# Side-chain changes in an antibody Fv against an actinomycete cupin

Target, a cupin from Actinomycetes (possibly one domain of the protein): MFTYAFFVPAGVWDPPHHHCADVHLIVLSGELRLGIGEEFTPSAAETFPSGRFLHVPAGRAHFDGAEVDTVLIGTAVGPWSTEYVSSAWAEGG

Starting antibody Fv: VH: QVQLQQSGAELVKPGASVKISCKASGYTFPKDRMNWVKQRPGKGLEWIGQIRPYNGKTNYNGKFKGKATLTADKSSSTAYMQFSSLTSEDSAVYFCARRLAKSPNALEYWGQGTTLTVSS VL: DIQMTQTTSSLSASLGDRVSISCRASQDIGRFLNWYQQKPDGTVKLLIHYNGTLVSGVPSRFSGSGFGTDYSLTITNLEQEDIATYFCQQAYDLPWTFGAGTKLEIK

A model of the two together, with the target as the first chain:
Amino acid sequence: MFTYAFFVPAGVWDPPHHHCADVHLIVLSGELRLGIGEEFTPSAAETFPSGRFLHVPAGRAHFDGAEVDTVLIGTAVGPWSTEYVSSAWAEGG
Amino acid sequence: QVQLQQSGAELVKPGASVKISCKASGYTFPKDRMNWVKQRPGKGLEWIGQIRPYNGKTNYNGKFKGKATLTADKSSSTAYMQFSSLTSEDSAVYFCARRLAKSPNALEYWGQGTTLTVSS
Amino acid sequence: DIQMTQTTSSLSASLGDRVSISCRASQDIGRFLNWYQQKPDGTVKLLIHYNGTLVSGVPSRFSGSGFGTDYSLTITNLEQEDIATYFCQQAYDLPWTFGAGTKLEIK
């Protein structure tokens, strides 16, 4: 298990992707926008203000971003990976 | 460099069907979605839908469900759009377009367009 | 569906001018707005995504601004090659929708 801090600059978004491990986050400052699914639909993003906790299960496709500078503190267990939905048939053959 | 080469102009009668092709080169075709857009004079642009070539999954604008069918052939790097039961309202220029990876709701590369004329 | 309105259908300007093309969304779409250029030969290219981010290779005389419901594309030092029709497109909610376009002509 490891703990990390992550900075999301205002105006930065990450398109639909998923991770191989569960993600547990708290919004330390700012405001995180996060939506579930393989379609990039910002209209469906939920807003997580400072002090909110969220959990993204392993394998759950999501997209996220911020319109104000945002700092996250998170924990994860084991190896970390990010796989973008647009490359879903990927690699290993 | 990315190129999208569409099939030539089509002149068809009402009630017929037509299949428009879009051959992609310069990237790994199955890895990215292909979009289709309709343009009628004075009416702007309308998003028809998209297809994921690697598995054939589609997402349609509800306006075009039942009118357009999107398919793809990975071995030839070609996307297809088929219309059935054509009417004069289907007369338009049709584009295929590949999205911008980091802004996936934007269409970065466009084919040259295919003019479809439905004439009685 | 989110409606995108470009109330000006055509616009005339002189070489070297500064012009702005307006686009209005029927609801708040934040910064999720793209701009496209269609040349007279029918060729379409993406100019700007995410409201103000220029696509690689697009001249810096193009810029996008706005937020919420009101957006504009600004072209400075207008050149002959800028003769085209310009479309806005919202990237906020499905289905993706476009404005009807603004045709730019050089006097």

The site centres on a target loop running from Glu38 to Thr41, followed by helical Pro42 and Ser43. Initially, the heavy chain meets Glu38, Glu39, Phe40, Pro15 and Trp89, while the light chain covers Gly11, Trp13, Phe40 to Ser43, and Glu67.

All structures and binding effects described here are computed, not measured. Numbering is sequential along each chain, without antibody-specific conventions. The incumbent is the best design so far, initially the starting Fv, and each mutant is made from it.

## 1. Heavy-chain 31 and 102

Changing heavy-chain lysine 31 to tyrosine and lysine 102 to phenylalanine yields a binder predicted to grip the target far less firmly than the incumbent. Lys31 only grazes target Ser86, Ser87 and Trp89, and Lys102 has no stable partner. The mutant has no reliable pose, and these sparse contacts do not explain why.

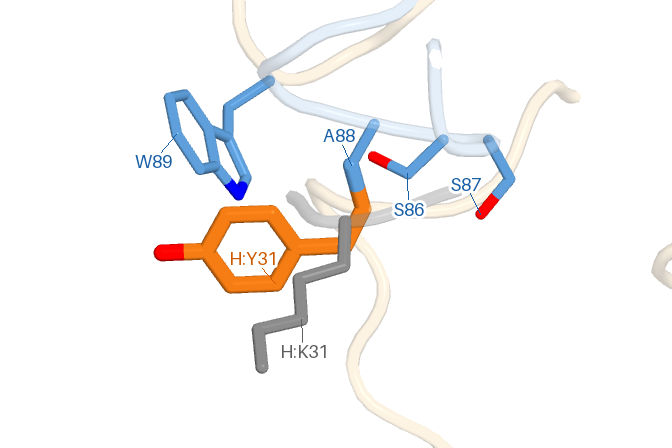
Heavy-chain lysine 31 to tyrosine near target Ser86 to Trp89, with the old side chain gray, the new one orange and target residues blue. Dashes in these pictures mark polar contacts in a single prediction; the description keeps to bonds found in a majority of the models.

## 2. Heavy-chain 33 and light-chain 32

When heavy-chain arginine 33 is changed to tyrosine and light-chain phenylalanine 32 to tryptophan, predicted affinity climbs. In CDR-H1, Tyr33 packs against and hydrogen-bonds to target Glu39, replacing a salt bridge there and a bond to the Glu38 backbone. In CDR-L1, Trp32 keeps the contacts with target Trp13, Phe40 and Pro42, and its larger ring may cover this hydrophobic patch better.

The pose shifts, costing heavy-chain Arg52 its salt bridges and bringing heavy-chain Arg99 against target Trp89. Neither change can be credited alone, and both enter the incumbent.

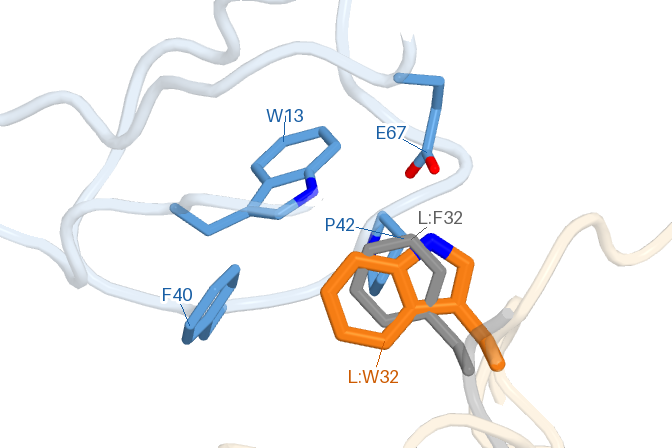
Light-chain phenylalanine 32 to tryptophan, with target Trp13, Phe40, Pro42 and Glu67.

## 3. Heavy-chain 33 and 102, light-chain 50

With heavy-chain tyrosine 33 to proline, heavy-chain lysine 102 to arginine and light-chain tyrosine 50 to serine, the modelled interface binds about as well as before. Pro33 loses target Glu39, and Ser50 loses Gly11, Trp13 and Glu67. Arg102 adds a salt bridge to target Asp14 and packing against Pro15, which may offset those losses. The incumbent stays.

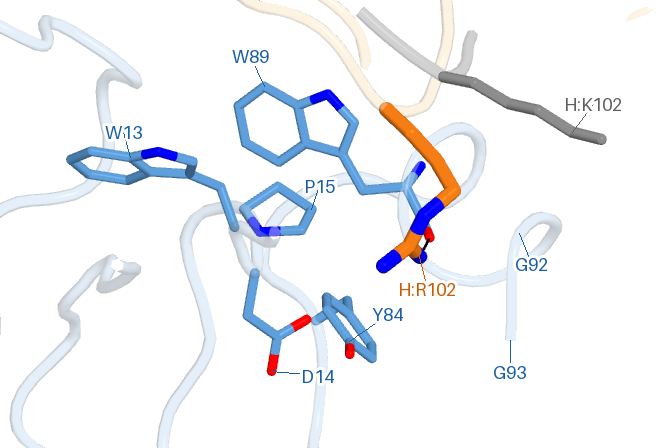
Heavy-chain lysine 102 to arginine, with target Asp14, Pro15 and Gly92.

## 4. Heavy-chain 52 and light-chain 93

The mutant combining heavy-chain arginine 52 to leucine with light-chain aspartate 93 to tyrosine loses much predicted strength against the incumbent. No dependable pose emerges. Asp93 in CDR-L3 hydrogen-bonds to target Ser43, a role that may not suit a bulky ring. Arg52 makes little contact, but leucine removes a positive charge near target Glu38 and Glu39.

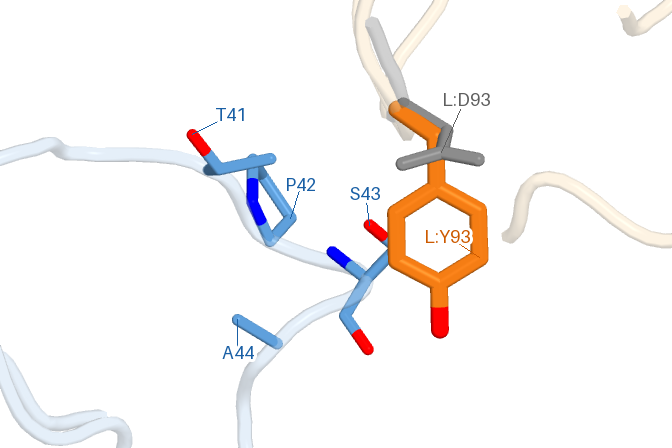
Light-chain aspartate 93 to tyrosine, laid onto the earlier design's pose, with target Thr41 to Ala44.

## 5. Heavy-chain 102 and 105, light-chain 96

Heavy-chain lysine 102 to proline, heavy-chain asparagine 105 to valine and light-chain tryptophan 96 to aspartate yield a binder expected to hold the target less firmly. Val105 packs against target Phe40, but its side chain cannot reproduce the hydrogen bond to that residue's backbone. Asp96 gives up packing on target Thr41, and Pro102 only brushes Gly92. Any of these losses could contribute.

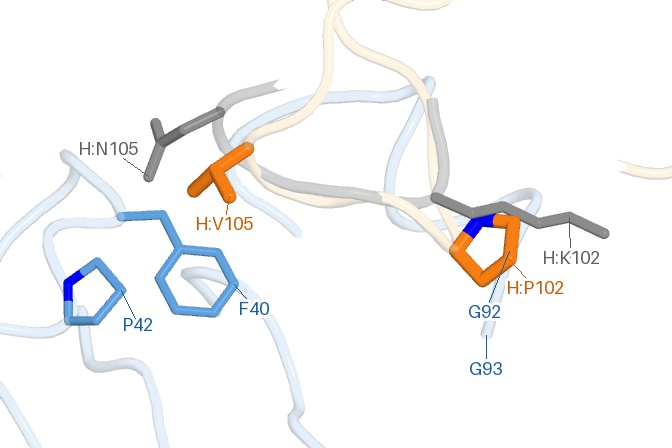
Heavy-chain lysine 102 to proline and asparagine 105 to valine, with target Phe40, Pro42 and Gly92.

## 6. Heavy-chain 99 and 104, light-chain 92

On changing heavy-chain arginine 99 to glutamate, heavy-chain proline 104 to alanine and light-chain tyrosine 92 to asparagine, computed affinity drops steeply. Asn92 keeps its backbone hydrogen bonds to target Ser43 but loses the ring's packing on Pro42 and Ser43. Ala104 scarcely reaches target Phe40. Glu99 hydrogen-bonds to target Trp89 instead of packing against it, and may be a poor match for this acidic site.

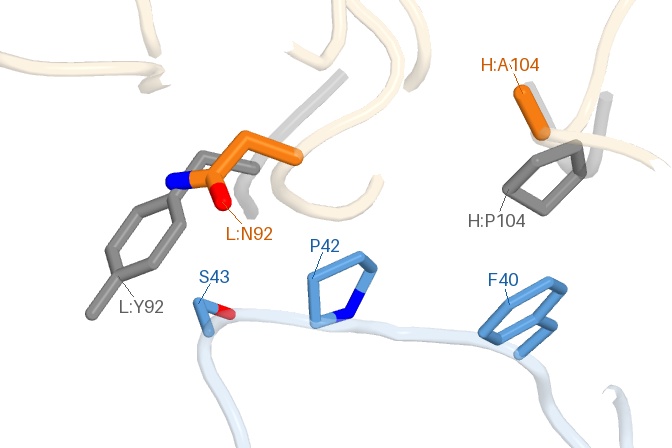
Light-chain tyrosine 92 to asparagine and heavy-chain proline 104 to alanine, with target Phe40, Pro42 and Ser43.

## 7. Heavy-chain 52 and 59, light-chain 92

For heavy-chain arginine 52 to tyrosine, heavy-chain asparagine 59 to glutamine and light-chain tyrosine 92 to proline, the interface is predicted to bind far worse. The pose is unresolved. Both original heavy-chain residues make only marginal contact, whereas Tyr92 engages target Ser43 through ring and backbone. Proline lacks the aromatic ring and constrains the backbone, making it a plausible cause.

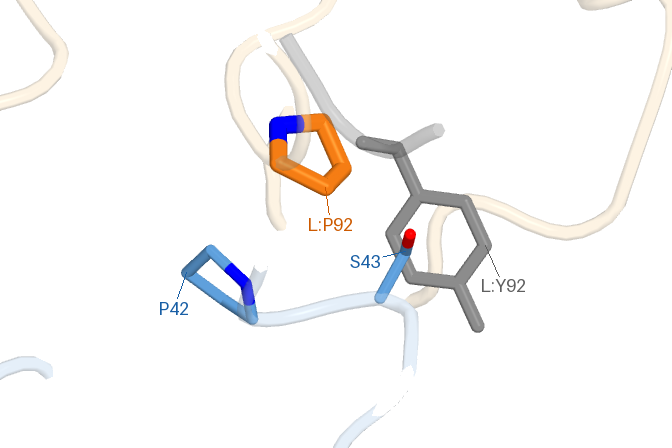
Light-chain tyrosine 92 to proline, with target Pro42 and Ser43.

## 8. Light-chain 30 and 94

With light-chain glycine 30 to arginine and leucine 94 to tryptophan, the modelled interaction gains strength over the incumbent. Leu94 hardly reaches target Thr41, whereas Trp94 both packs against it and hydrogen-bonds to it, as an indole's flat face and NH allow. Arg30, where glycine had no partner, forms a salt bridge with target Glu67 despite lying against the like-charged target Arg33.

Light-chain Arg31 loses its own bridge to Glu67, so the salt bridge is an exchange, and heavy-chain Tyr33 leaves Glu39. Both changes are carried forward.

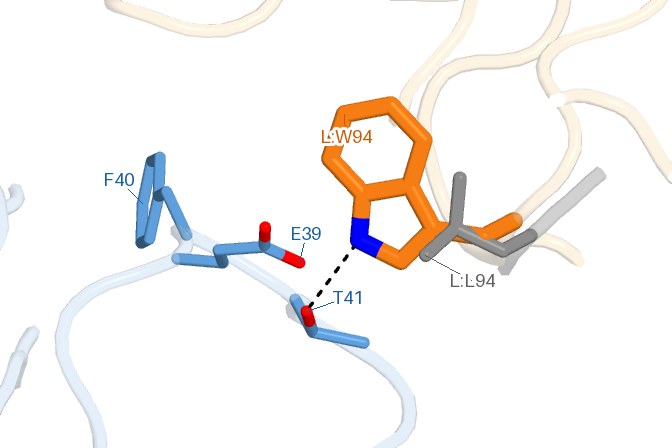
Light-chain leucine 94 to tryptophan, with target Glu39, Phe40 and Thr41.

## 9. Heavy-chain 104 and light-chain 32

Heavy-chain proline 104 to phenylalanine and light-chain tryptophan 32 to tyrosine yield a binder with a much weaker predicted grip. Phe104 keeps target Pro15 and Phe40 and trades Trp89 for Trp13. Tyr32 gains hydrogen bonds to target Trp13 and Glu67 but leaves Phe40. The new polar contacts may be poor compensation for tryptophan's coverage, or Phe104 may crowd the shared patch.

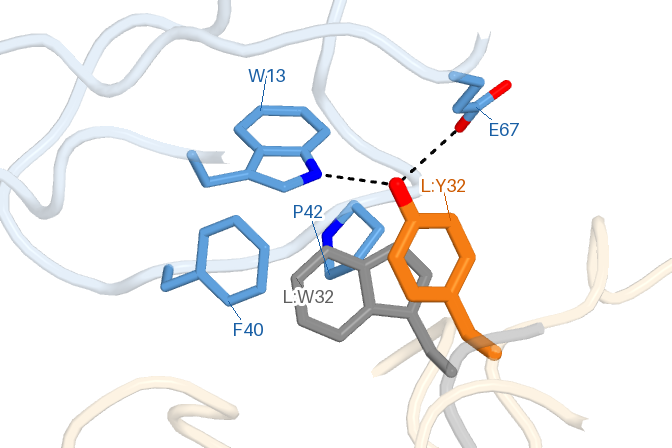
Light-chain tryptophan 32 to tyrosine, with target Trp13, Phe40, Pro42 and Glu67.

## 10. Heavy-chain 101 and light-chain 93

Where heavy-chain alanine 101 becomes glutamine and light-chain aspartate 93 becomes glutamine, predicted affinity falls sharply. Gln101 turns a glancing contact with target Ala88 into packing and a hydrogen bond to its backbone. Gln93 still touches target Ser43 but no longer hydrogen-bonds to it. Together with mutant 4, this suggests that the short carboxylate matters.

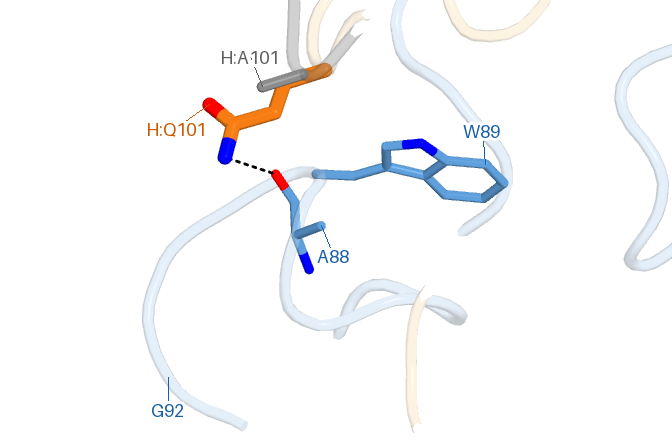
Heavy-chain alanine 101 to glutamine, with target Ala88, Trp89 and Gly92.

## 11. Heavy-chain 33 and 106, light-chain 53

For heavy-chain tyrosine 33 to aspartate, heavy-chain alanine 106 to isoleucine and light-chain threonine 53 to asparagine, the computed interface binds better. The changed residues do not explain this directly. Asp33 gives up a bond to the target Glu38 backbone and packing on Trp89, and sits near the like-charged Glu39. Positions 106 and 53 have no steady contact before or after.

The gain may come from a shift in pose, in which heavy-chain Arg52 regains its salt bridge to Glu39 and, with heavy-chain Tyr54, packs against Trp89. All three changes join the incumbent.

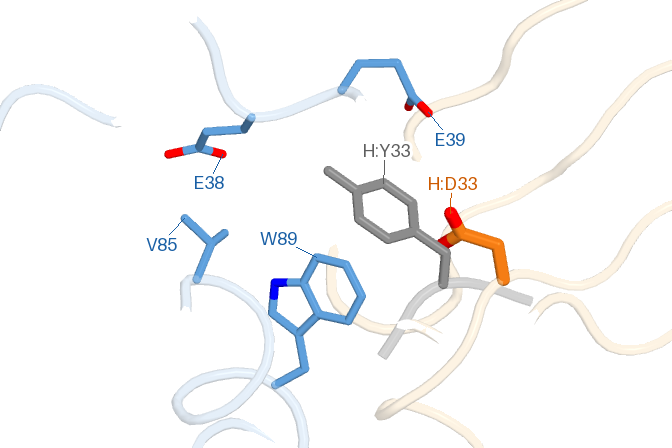
Heavy-chain tyrosine 33 to aspartate, with target Glu38, Glu39, Val85 and Trp89.

## 12. Heavy-chain 31 and 99, light-chain 92

The mutant with heavy-chain lysine 31 to valine, heavy-chain arginine 99 to serine and light-chain tyrosine 92 to glycine loses much of the incumbent's predicted strength. It has no convincing pose. Lys31 is peripheral, but Arg99 now forms a salt bridge with target Glu39 that serine cannot supply. Glycine also removes the ring lying on target Pro42 and Ser43.

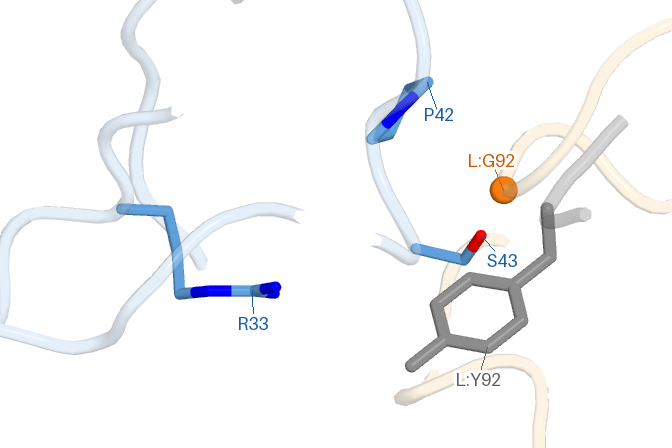
Light-chain tyrosine 92 to glycine, with target Arg33, Pro42 and Ser43.

## 13. Light-chain 92 and 93

Light-chain tyrosine 92 to phenylalanine and aspartate 93 to arginine yield a binder expected to grip far less firmly. Both original residues engage target Ser43, and the mutant cannot be placed with confidence. Phenylalanine removes only a hydroxyl, whereas arginine replaces a short hydrogen-bond acceptor with a long side chain of opposite charge.

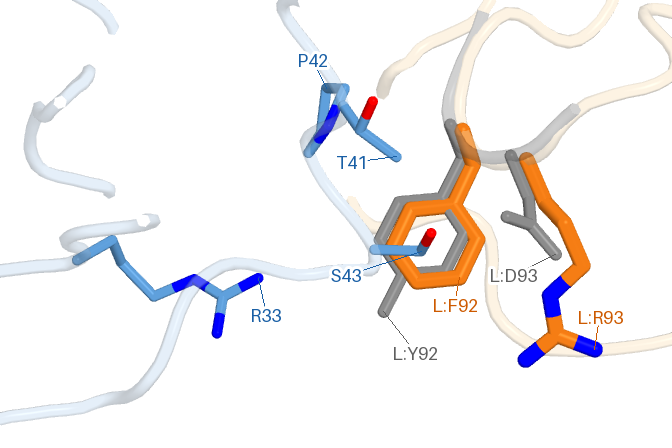
Light-chain tyrosine 92 to phenylalanine and aspartate 93 to arginine, laid onto the earlier design's pose, with target Thr41, Pro42 and Ser43.

## 14. Heavy-chain 54 and light-chain 92

When heavy-chain tyrosine 54 and light-chain tyrosine 92 are each changed to phenylalanine, predicted affinity is essentially preserved. Phe54 keeps target Ala88 and Trp89 and adds Gly92. Light-chain Phe92 retains all the packing and backbone bonds of tyrosine. Both hydroxyls appear dispensable, which points to Arg93 as the likely liability in mutant 13. The incumbent is retained.

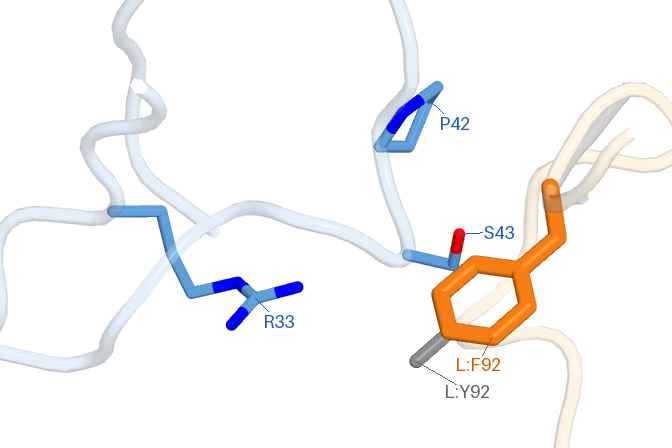
Light-chain tyrosine 92 to phenylalanine, with target Arg33, Pro42 and Ser43.

## 15. Heavy-chain 104, light-chain 53 and 91

With heavy-chain proline 104 to leucine, light-chain asparagine 53 to arginine and light-chain alanine 91 to valine, the modelled interface binds much as before. Leu104 keeps target Pro15 and Phe40 and adds Trp13. Arg53 reaches the target Gly11 backbone, while Val91, like alanine, only skims Pro42. Heavy-chain Gln50 loses its hydrogen bond to target Glu39, perhaps cancelling the gains. None of the changes is kept.

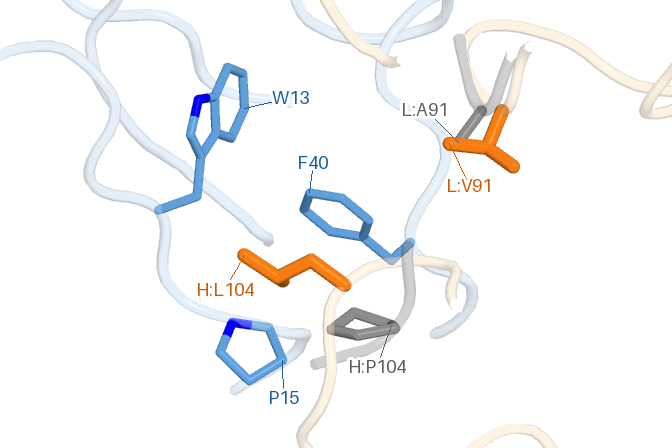
Heavy-chain proline 104 to leucine and light-chain alanine 91 to valine, with target Trp13, Pro15 and Phe40.

## 16. Heavy-chain 99 and light-chain 91

The interaction made with heavy-chain arginine 99 to asparagine and light-chain alanine 91 to tryptophan is predicted to be far weaker than the incumbent's. Trp91 packs against target Phe40 and Pro42, but the pose shifts. Asn99 loses the salt bridge to target Glu39, and heavy-chain Gln50 and Arg52 lose their bonds to it too. The missing charge or the added bulk could be dismantling this network.

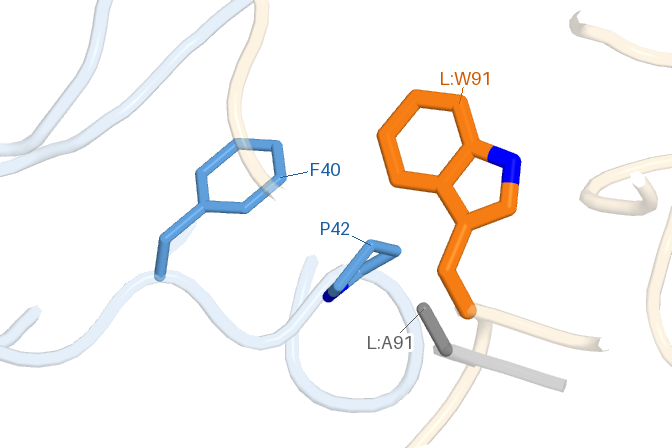
Light-chain alanine 91 to tryptophan, with target Phe40 and Pro42.

## Final design and preferences of the site

Mutant 11 is the best design overall, with a confidently modelled interface and far stronger predicted binding than the start. It carries heavy-chain Asp33 and Ile106 and light-chain Arg30, Trp32, Asn53 and Trp94.

Final sequence: VH: QVQLQQSGAELVKPGASVKISCKASGYTFPKDDMNWVKQRPGKGLEWIGQIRPYNGKTNYNGKFKGKATLTADKSSSTAYMQFSSLTSEDSAVYFCARRLAKSPNILEYWGQGTTLTVSS VL: DIQMTQTTSSLSASLGDRVSISCRASQDIRRWLNWYQQKPDGTVKLLIHYNGNLVSGVPSRFSGSGFGTDYSLTITNLEQEDIATYFCQQAYDWPWTFGAGTKLEIK

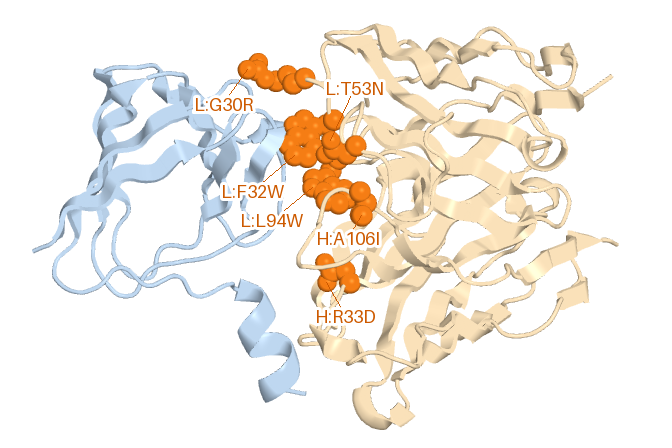
The final complex, with the target pale blue, the binder pale orange and side chains that differ from the start as orange spheres.

Because every mutant combines changes, preferences at single positions are inferences. On the light chain, the predictions favor tryptophan at 32 over target Trp13, Phe40 and Pro42, and tryptophan at 94 against Thr41. They also favor tyrosine or phenylalanine at 92 and aspartate at 93 around target Ser43, and accept arginine at 30 beside Glu67.

On the heavy chain, they favor arginines at 52 and 99, which join Gln50 around target Glu39. An aromatic ring at 54 suits target Ala88 and Trp89, and proline or leucine at 104 suits Pro15 and Phe40. Position 33 accommodates varied side chains.

The predictions argue against removing either heavy-chain arginine, losing the ring at light-chain 92 or replacing light-chain Asp93. Large aromatics at heavy-chain 104 or light-chain 91, and replacements of heavy-chain Lys31, also appear only in mutants with much weaker predicted binding.